Designing a minibinder for an NYN domain-containing protein

The target is an NYN domain-containing protein from Candidatus Pacearchaeota.

Target sequence: MNKKEKIYKEEKYNNNVIYPGDLSGLPDVFSNILVFIDNPYLIRIKKHLFDKKLKYNLKNFVEYLAKKNKLVVDKIFLYDAPPFQGEYDSEENKRKKLYDKFIARFKKEVIIVKEGRTQRLKVDNVFIYHQKAVDVNLGIDLASVPFEFNHIKTIVLISGDSDFVPVVEKLKKQEIKTILWTYFNRDRKSPFSKSNELIKSVDKYVKLTKEDFEEARE

Starting minibinder: QKIWTSAEVQAEMDRKLEEVRRAFEDPASTQADNVRALARLRDFAHEIALQLSQDPSGAFARRVLRFLGQ

Predicted complex (target, then binder):
Amino acid sequence: MNKKEKIYKEEKYNNNVIYPGDLSGLPDVFSNILVFIDNPYLIRIKKHLFDKKLKYNLKNFVEYLAKKNKLVVDKIFLYDAPPFQGEYDSEENKRKKLYDKFIARFKKEVIIVKEGRTQRLKVDNVFIYHQKAVDVNLGIDLASVPFEFNHIKTIVLISGDSDFVPVVEKLKKQEIKTILWTYFNRDRKSPFSKSNELIKSVDKYVKLTKEDFEEARE
Amino acid sequence: QKIWTSAEVQAEMDRKLEEVRRAFEDPASTQADNVRALARLRDFAHEIALQLSQDPSGAFARRVLRFLGQ
Repeated sequence: MNKKEKIYKEEKYNNNVIYPGDLSGLPDVFSNILVFIDNPYLIRIKKHLFDKKLKYNLKNFVEYLAKKNKLVVDKIFLYDAPPFQGEYDSEENKRKKLYDKFIARFKKEVIIVKEGRTQRLKVDNVFIYHQKAVDVNLGIDLASVPFEFNHIKTIVLISGDSDFVPVVEKLKKQEIKTILWTYFNRDRKSPFSKSNELIKSVDKYVKLTKEDFEEARE
Repeated sequence: QKIWTSAEVQAEMDRKLEEVRRAFEDPASTQADNVRALARLRDFAHEIALQLSQDPSGAFARRVLRFLGQ
């Protein structure tokens, strides 16, 4: 009698893939996730951690971190803006060419790229550059998750910007968990101070480390 | 390419955000209706992106993000 009930229960587990979120107490289920990448932020982290150039594969980086956290990547969305395109042989043109090579590679790897725009302004005889619509693209796509990807219960956000707190909290009310992949250090003079508001708004955070990038080194 | 005055941007922003709010709150709205309302908001943001030179603080983007959390 008890053996028959145990066998039935074990067969049911083996035949079913269970999505996380409302099945607490069921171990060993990998969550399917969408990953949303603020790429300018990720580039700043890479520059900060590696005084010399690091060559790594972004998709492998995401897949490694996902697997390490028992997550299965469904789609990767990358948000950036092309640098201002200057004249032939300018440093602006060289940056644009390099950017275009990375975007082409990302698309080949089935990374979904969403681009804003870069504005060049002249202030005190020096050019400054502002990115526009990058964070709006990301925020709008976050807000669309419950409608466009209604099978998704967990997303990953790679950001340090507390401007995303309202959208993240809205997703939580819609029963969509946010895992934040973020970087900070304890040096007060660092541009990477801890975003307490953003960290408090998410369901879980993972601090990115130098070793995480090294695992995806080419 | 239309050149937007500041007043026209605010009025159109109000209309786009109201479209999103109505789509989200209307029980008759489909998932596709909600996605389309968000897509129209994104298209507007891109249309005016380089015309927001007078918004160095990013207030436009913060307003959109705060609204999406309501």

All structures and outcomes here come from computer prediction, not measurement, and real binding may differ.

What happens when the binder's second helix takes p.Leu38Val and p.Arg42Trp? Predicted binding is greatly reduced, and no reliable complex emerges. Leu38 normally rests against the target's Ile140, Ala143 and Ser144, while Arg42 forms a salt bridge with its Asp141. Valine has less reach and tryptophan has no charge, so either mutation could be responsible.

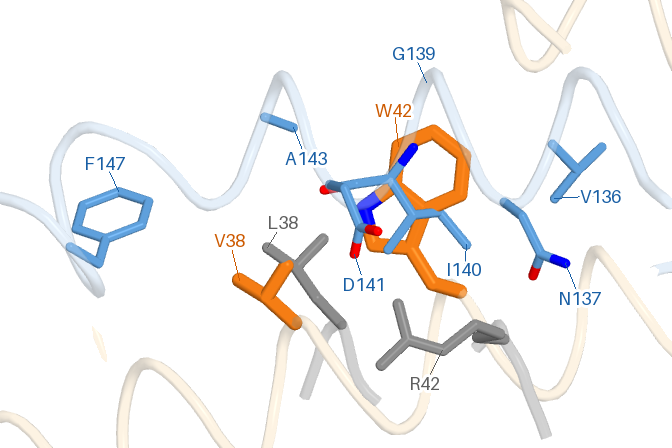
Mutations p.Leu38Val and p.Arg42Trp, overlaid on the earlier pose near target Ile140, Asp141 and Ala143, with old side chains gray, new ones orange and target residues blue. Each close-up shows one of several predicted models, with close polar atoms joined by dashes; the text follows the consensus of the predictions, so the two can differ.

How do p.Ala61Gly and p.Leu65Ile fare in the third helix? The pair is expected to hurt badly, leaving the binder's placement uncertain. Ala61 only grazes target Asp135 and Val136, whereas Leu65 lies against target Asp163 and Phe164. Glycine may loosen the helix, and isoleucine, branching near the backbone, may fit poorly.

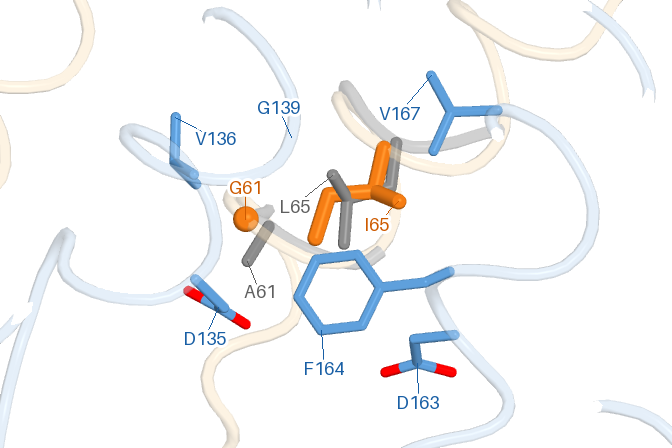
Mutations p.Ala61Gly and p.Leu65Ile near target Asp135, Val136, Asp163 and Phe164.

What about p.Asn34Met with p.Arg62Glu? Predicted binding falls sharply, with no dependable pose. Asn34, in the second helix, touches target Phe147, and Arg62, in the third, touches target Asp163. Glutamate would put a negative charge beside that aspartate, a plausible source of repulsion, though methionine may share the blame.

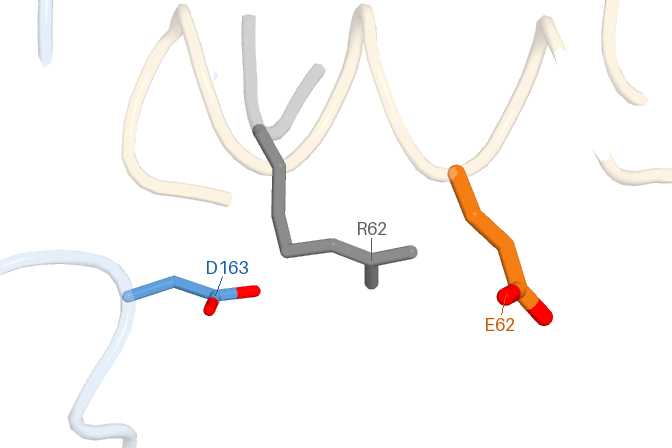
Mutation p.Arg62Glu, overlaid on the earlier pose beside target Asp163.

What does p.Arg42Trp do alongside p.Asp55Tyr? This pair is expected to hurt severely, and the complex cannot be modelled with confidence. In the starting design, third-helix Asp55 makes a backbone hydrogen bond with target Lys132. Both trials with Trp42 remove the charge that pairs with target Asp141, which suggests that Arg42 matters, but neither isolates it.

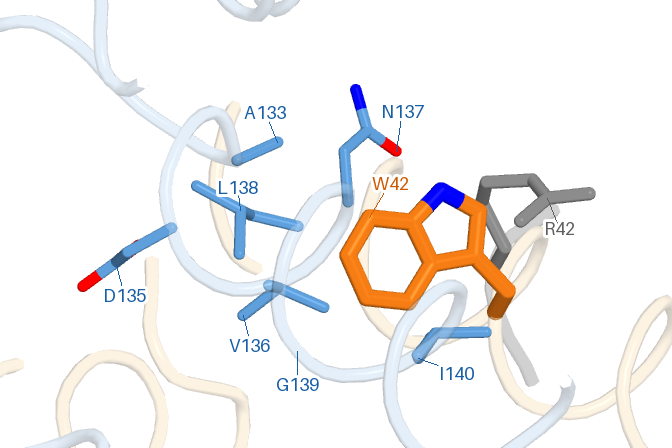
Mutation p.Arg42Trp, overlaid on the earlier pose near target Asn137 and Ile140.

What is the effect of p.Ala61Ser alone? Predicted binding is improved. Where alanine merely brushes the target's Asp135 and Val136, serine makes a hydrogen bond to Asp135. A hydroxyl that adds little bulk seems to suit this acidic neighbor. The variant becomes the running best.

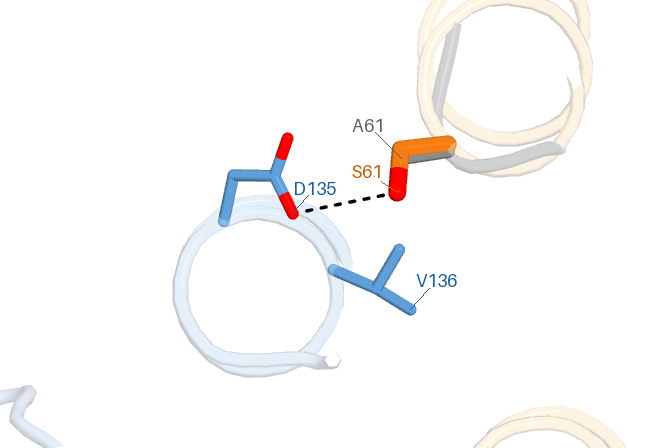
Mutation p.Ala61Ser beside target Asp135 and Val136.

How does the design respond to p.Phe24Arg and p.Gln31Asp? They are expected to help, and both join the running best. In the first helix, Phe24 leans on target Phe147, while its arginine replacement sits near the similarly charged target Lys170. In the second, Asp31 keeps glutamine's contact with Phe147 but here lacks its hydrogen bond to target Asn150. These contacts do not explain the gain.

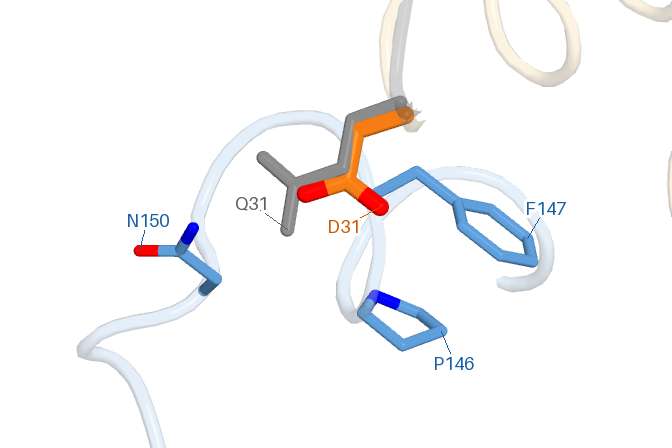
Mutation p.Gln31Asp beside target Pro146, Phe147 and Asn150.

What follows from p.Leu38Glu and p.Leu41Lys in the second helix? Predicted binding is reduced. Both leucines cover target Ile140. Glu38 instead meets the target's Phe147 and forms a salt bridge with its Lys170, while Lys41 brings a like charge near that lysine. Binder residues 31, 34 and 35 all leave Phe147. New salt bridges, including Arg42 to target Glu148, apparently cannot replace the lost packing.

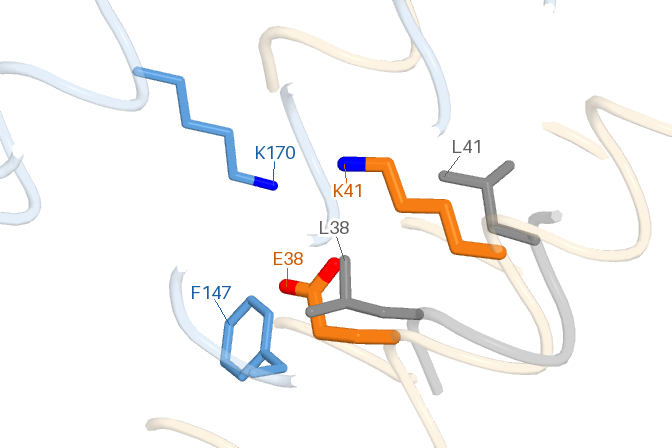
Mutations p.Leu38Glu and p.Leu41Lys near target Phe147 and Lys170, with the old binder overlaid on the new pose.

How do p.Ser61Val and p.Leu65Tyr affect the design? They are expected to do great harm, and no trustworthy pose results. Ser61 sits at the edge of target Asp135 and Val136, and Leu65 contacts target Asp135, Asp163 and Phe164. Valine gives up the serine hydroxyl, while tyrosine may be too long or too polar at its tip. Their effects cannot be separated.

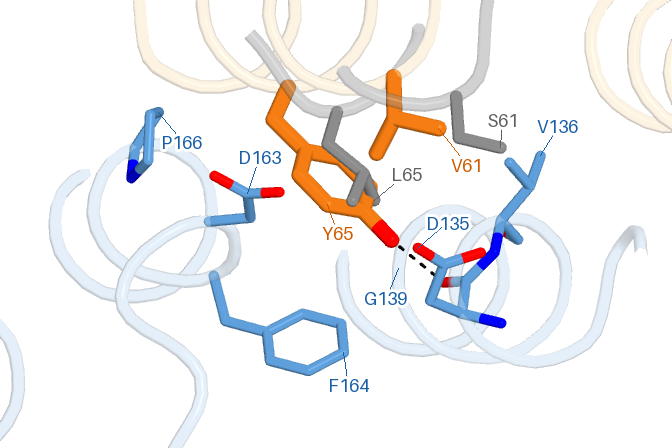
Mutations p.Ser61Val and p.Leu65Tyr near target Asp135, Val136, Asp163 and Phe164.

What comes of p.Asp31Gln with p.Leu52Ile? Predicted binding is reduced. The restored glutamine keeps the contact with target Phe147 and adds a hydrogen bond to target Asn150. In the binder's loop, however, Leu52 has a backbone hydrogen bond with target Lys132, whereas Ile52 only skims target Gln119 and Leu121. Losing that bond may outweigh the new one.

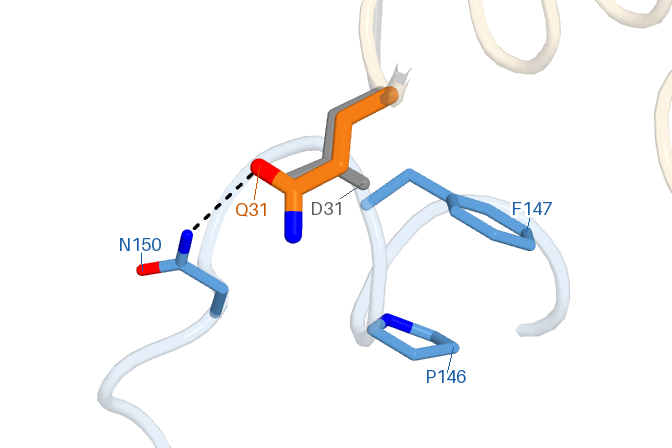
Mutation p.Asp31Gln beside target Pro146, Phe147 and Asn150.

Where do p.His46Asn and p.Leu65Phe lead? Predicted binding is improved, and both mutations enter the running best. Asn46, in the second helix, preserves histidine's hydrogen bond to target Asn137. Phe65 retains leucine's contacts with target Asp163 and Phe164, trading Asp135 for Val136, Gly139 and Val167. Binder Arg62 also gains a salt bridge to Asp163. The ring probably fills this largely nonpolar patch better, though Asn46 may contribute too.

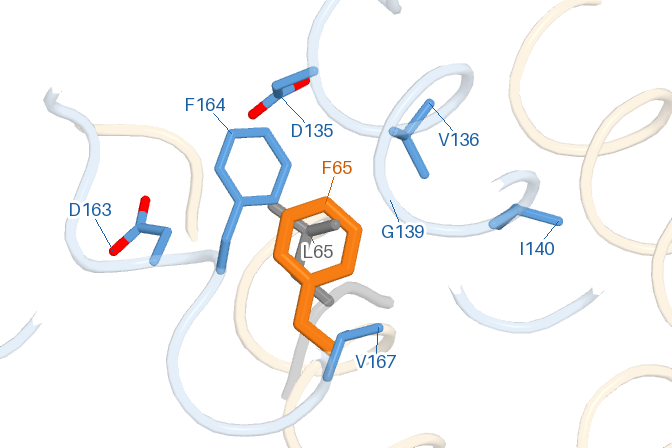
Mutation p.Leu65Phe among target Val136, Gly139, Asp163, Phe164 and Val167.

What does p.Arg66Gln do in the third helix? Predicted binding is essentially unchanged. Arginine and glutamine both just graze target Pro166, so the charge at this peripheral position seems to matter little. The running best keeps Arg66.

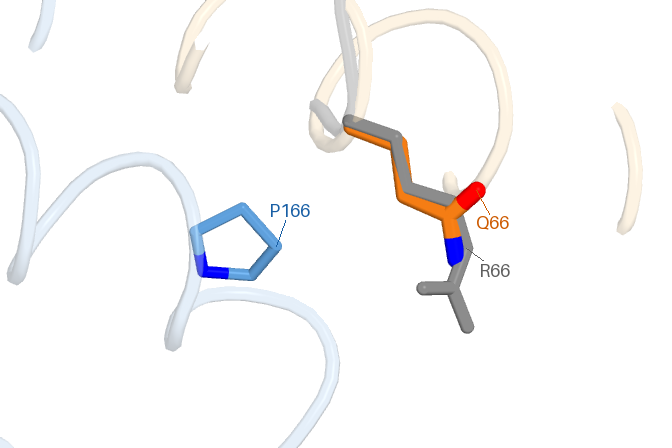
Mutation p.Arg66Gln beside target Pro166.

How does p.Ser61Asp fare? It is expected to hurt badly, and the binder has no convincing placement. Serine can donate a hydrogen bond to target Asp135, whereas aspartate would confront it with another negative charge. Repulsion is a likely cause, and this time the mutation acts alone.

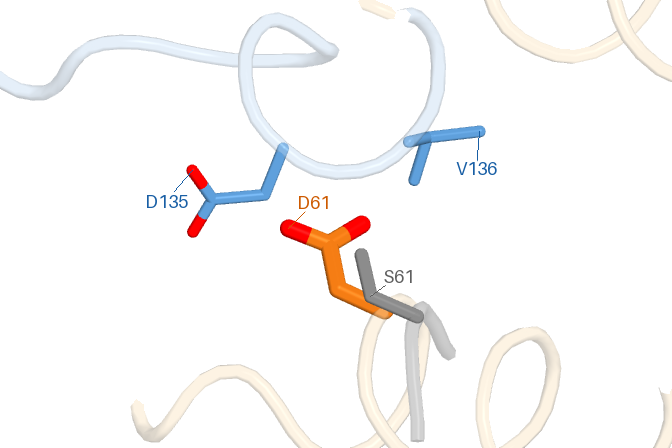
Mutation p.Ser61Asp beside target Asp135 and Val136.

What happens with p.Asp31Leu and p.Leu38Phe? Predicted binding is reduced. Leu31 touches target Phe147 and Asn150 but cannot make the hydrogen bond to Asn150 that Asp31 shows in this comparison. Phe38 meets the same target residues as leucine: Ile140, Ala143, Ser144 and Phe147. Farther away, binder Leu52 and Ser61 lose their hydrogen bonds to the target, perhaps because the larger ring nudges the binder.

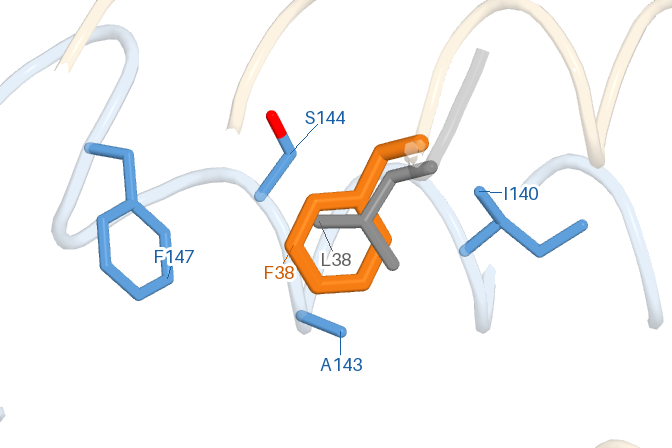
Mutation p.Leu38Phe against target Ile140, Ala143, Ser144 and Phe147.

What is the result of p.Asn34Val alone? Predicted binding stays about level, so the mutation is not kept here. Valine lies against target Phe147 as asparagine does, while binder Asp31 loses its bond to target Asn150 and Leu38 slips off Phe147. A more hydrophobic side chain brings no evident net gain.

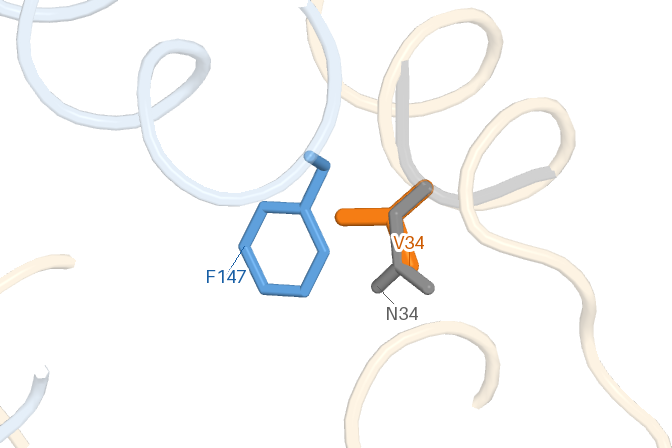
Mutation p.Asn34Val beside target Phe147.

How do p.Leu41Gly and p.Ser57Ile turn out? Predicted binding is much reduced, and the binder sits in a different pose. Leu41 rests on target Ile140, but Gly41 makes only faint contact with target Phe147. In the third helix, Ser57 has no consistent partner, and Ile57 scarcely reaches target Arg117 and Lys132. Glycine may both leave a gap and weaken its helix, although the trial does not isolate it.

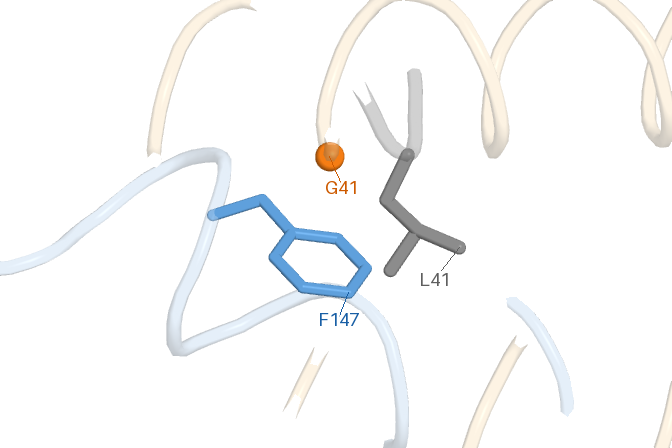
Mutation p.Leu41Gly near target Phe147, with the old binder overlaid on the new pose.

What about p.Asn34Val together with p.Ser57Phe? The pair is expected to help and passes into the running best. Val34 again touches target Phe147. Unlike serine, Phe57 settles against target Lys132 and Ala133, where a ring can cover lysine's hydrocarbon stem. Binder Ala49 also gains a backbone hydrogen bond with Lys132. Since Val34 alone makes little difference, Phe57 is the likely source of the gain.

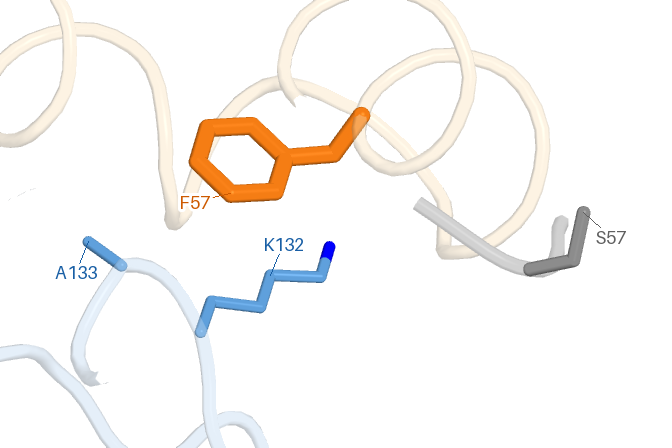
Mutation p.Ser57Phe beside target Lys132 and Ala133, with the old binder overlaid on the new pose.

What do p.Val35Leu and p.Leu41Phe do in the second helix? They are expected to hurt, and neither is kept. Leu35 adds target Ser144 to valine's contacts with Phe147 and Glu148, and Phe41 stays on target Ile140. Yet binder Leu38 loses target Ala143 and Arg42 loses target Asn137, suggesting that the added bulk displaces its neighbors.

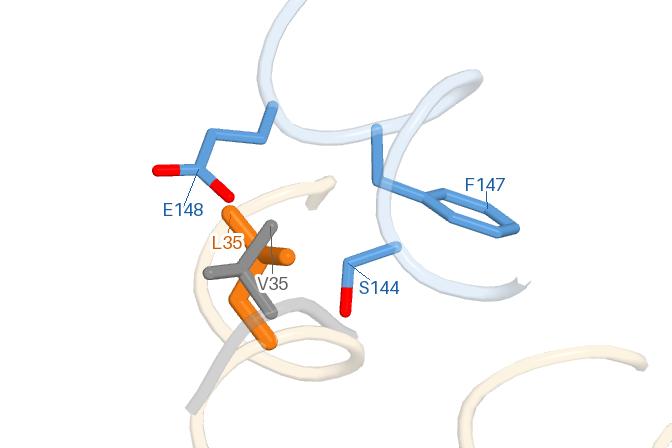
Mutation p.Val35Leu against target Ser144, Phe147 and Glu148.

The best design overall carries p.Phe24Arg, p.Gln31Asp, p.Asn34Val, p.His46Asn, p.Ser57Phe, p.Ala61Ser and p.Leu65Phe. Its predicted binding is greatly improved over the start, and its interface is modelled with confidence.

Final minibinder: QKIWTSAEVQAEMDRKLEEVRRAREDPASTDADVVRALARLRDFANEIALQLSQDPFGAFSRRVFRFLGQ

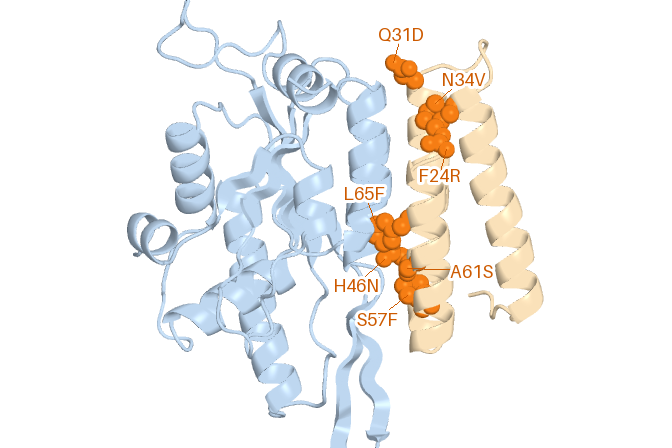
The final complex, with the target pale blue, the binder pale orange and side chains that differ from the start as orange spheres.

The predictions favor closely fitted nonpolar side chains along the target helix bearing Ile140, Ala143 and Phe147: valines at binder positions 34 and 35 and leucines at 38, 41 and 68. They also favor Phe65 against target Val136 and Phe164, and Phe57 against Lys132 and Ala133. Around this core, the favored design has Arg42 pairing with target Asp141, Asn46 bonding to Asn137, and backbone hydrogen bonds from binder residues 49, 50 and 52 to Gln119 or Lys132. Position 61 does best with a small hydrogen-bond donor, while 66 tolerates losing its charge.

The clearest thing to avoid is a negative charge at binder position 61, beside target Asp135. Paired mutations add less certain warnings against glutamate at 62, tryptophan at 42, isoleucine or tyrosine at 65, and charging, shrinking or enlarging the leucines at 38 and 41.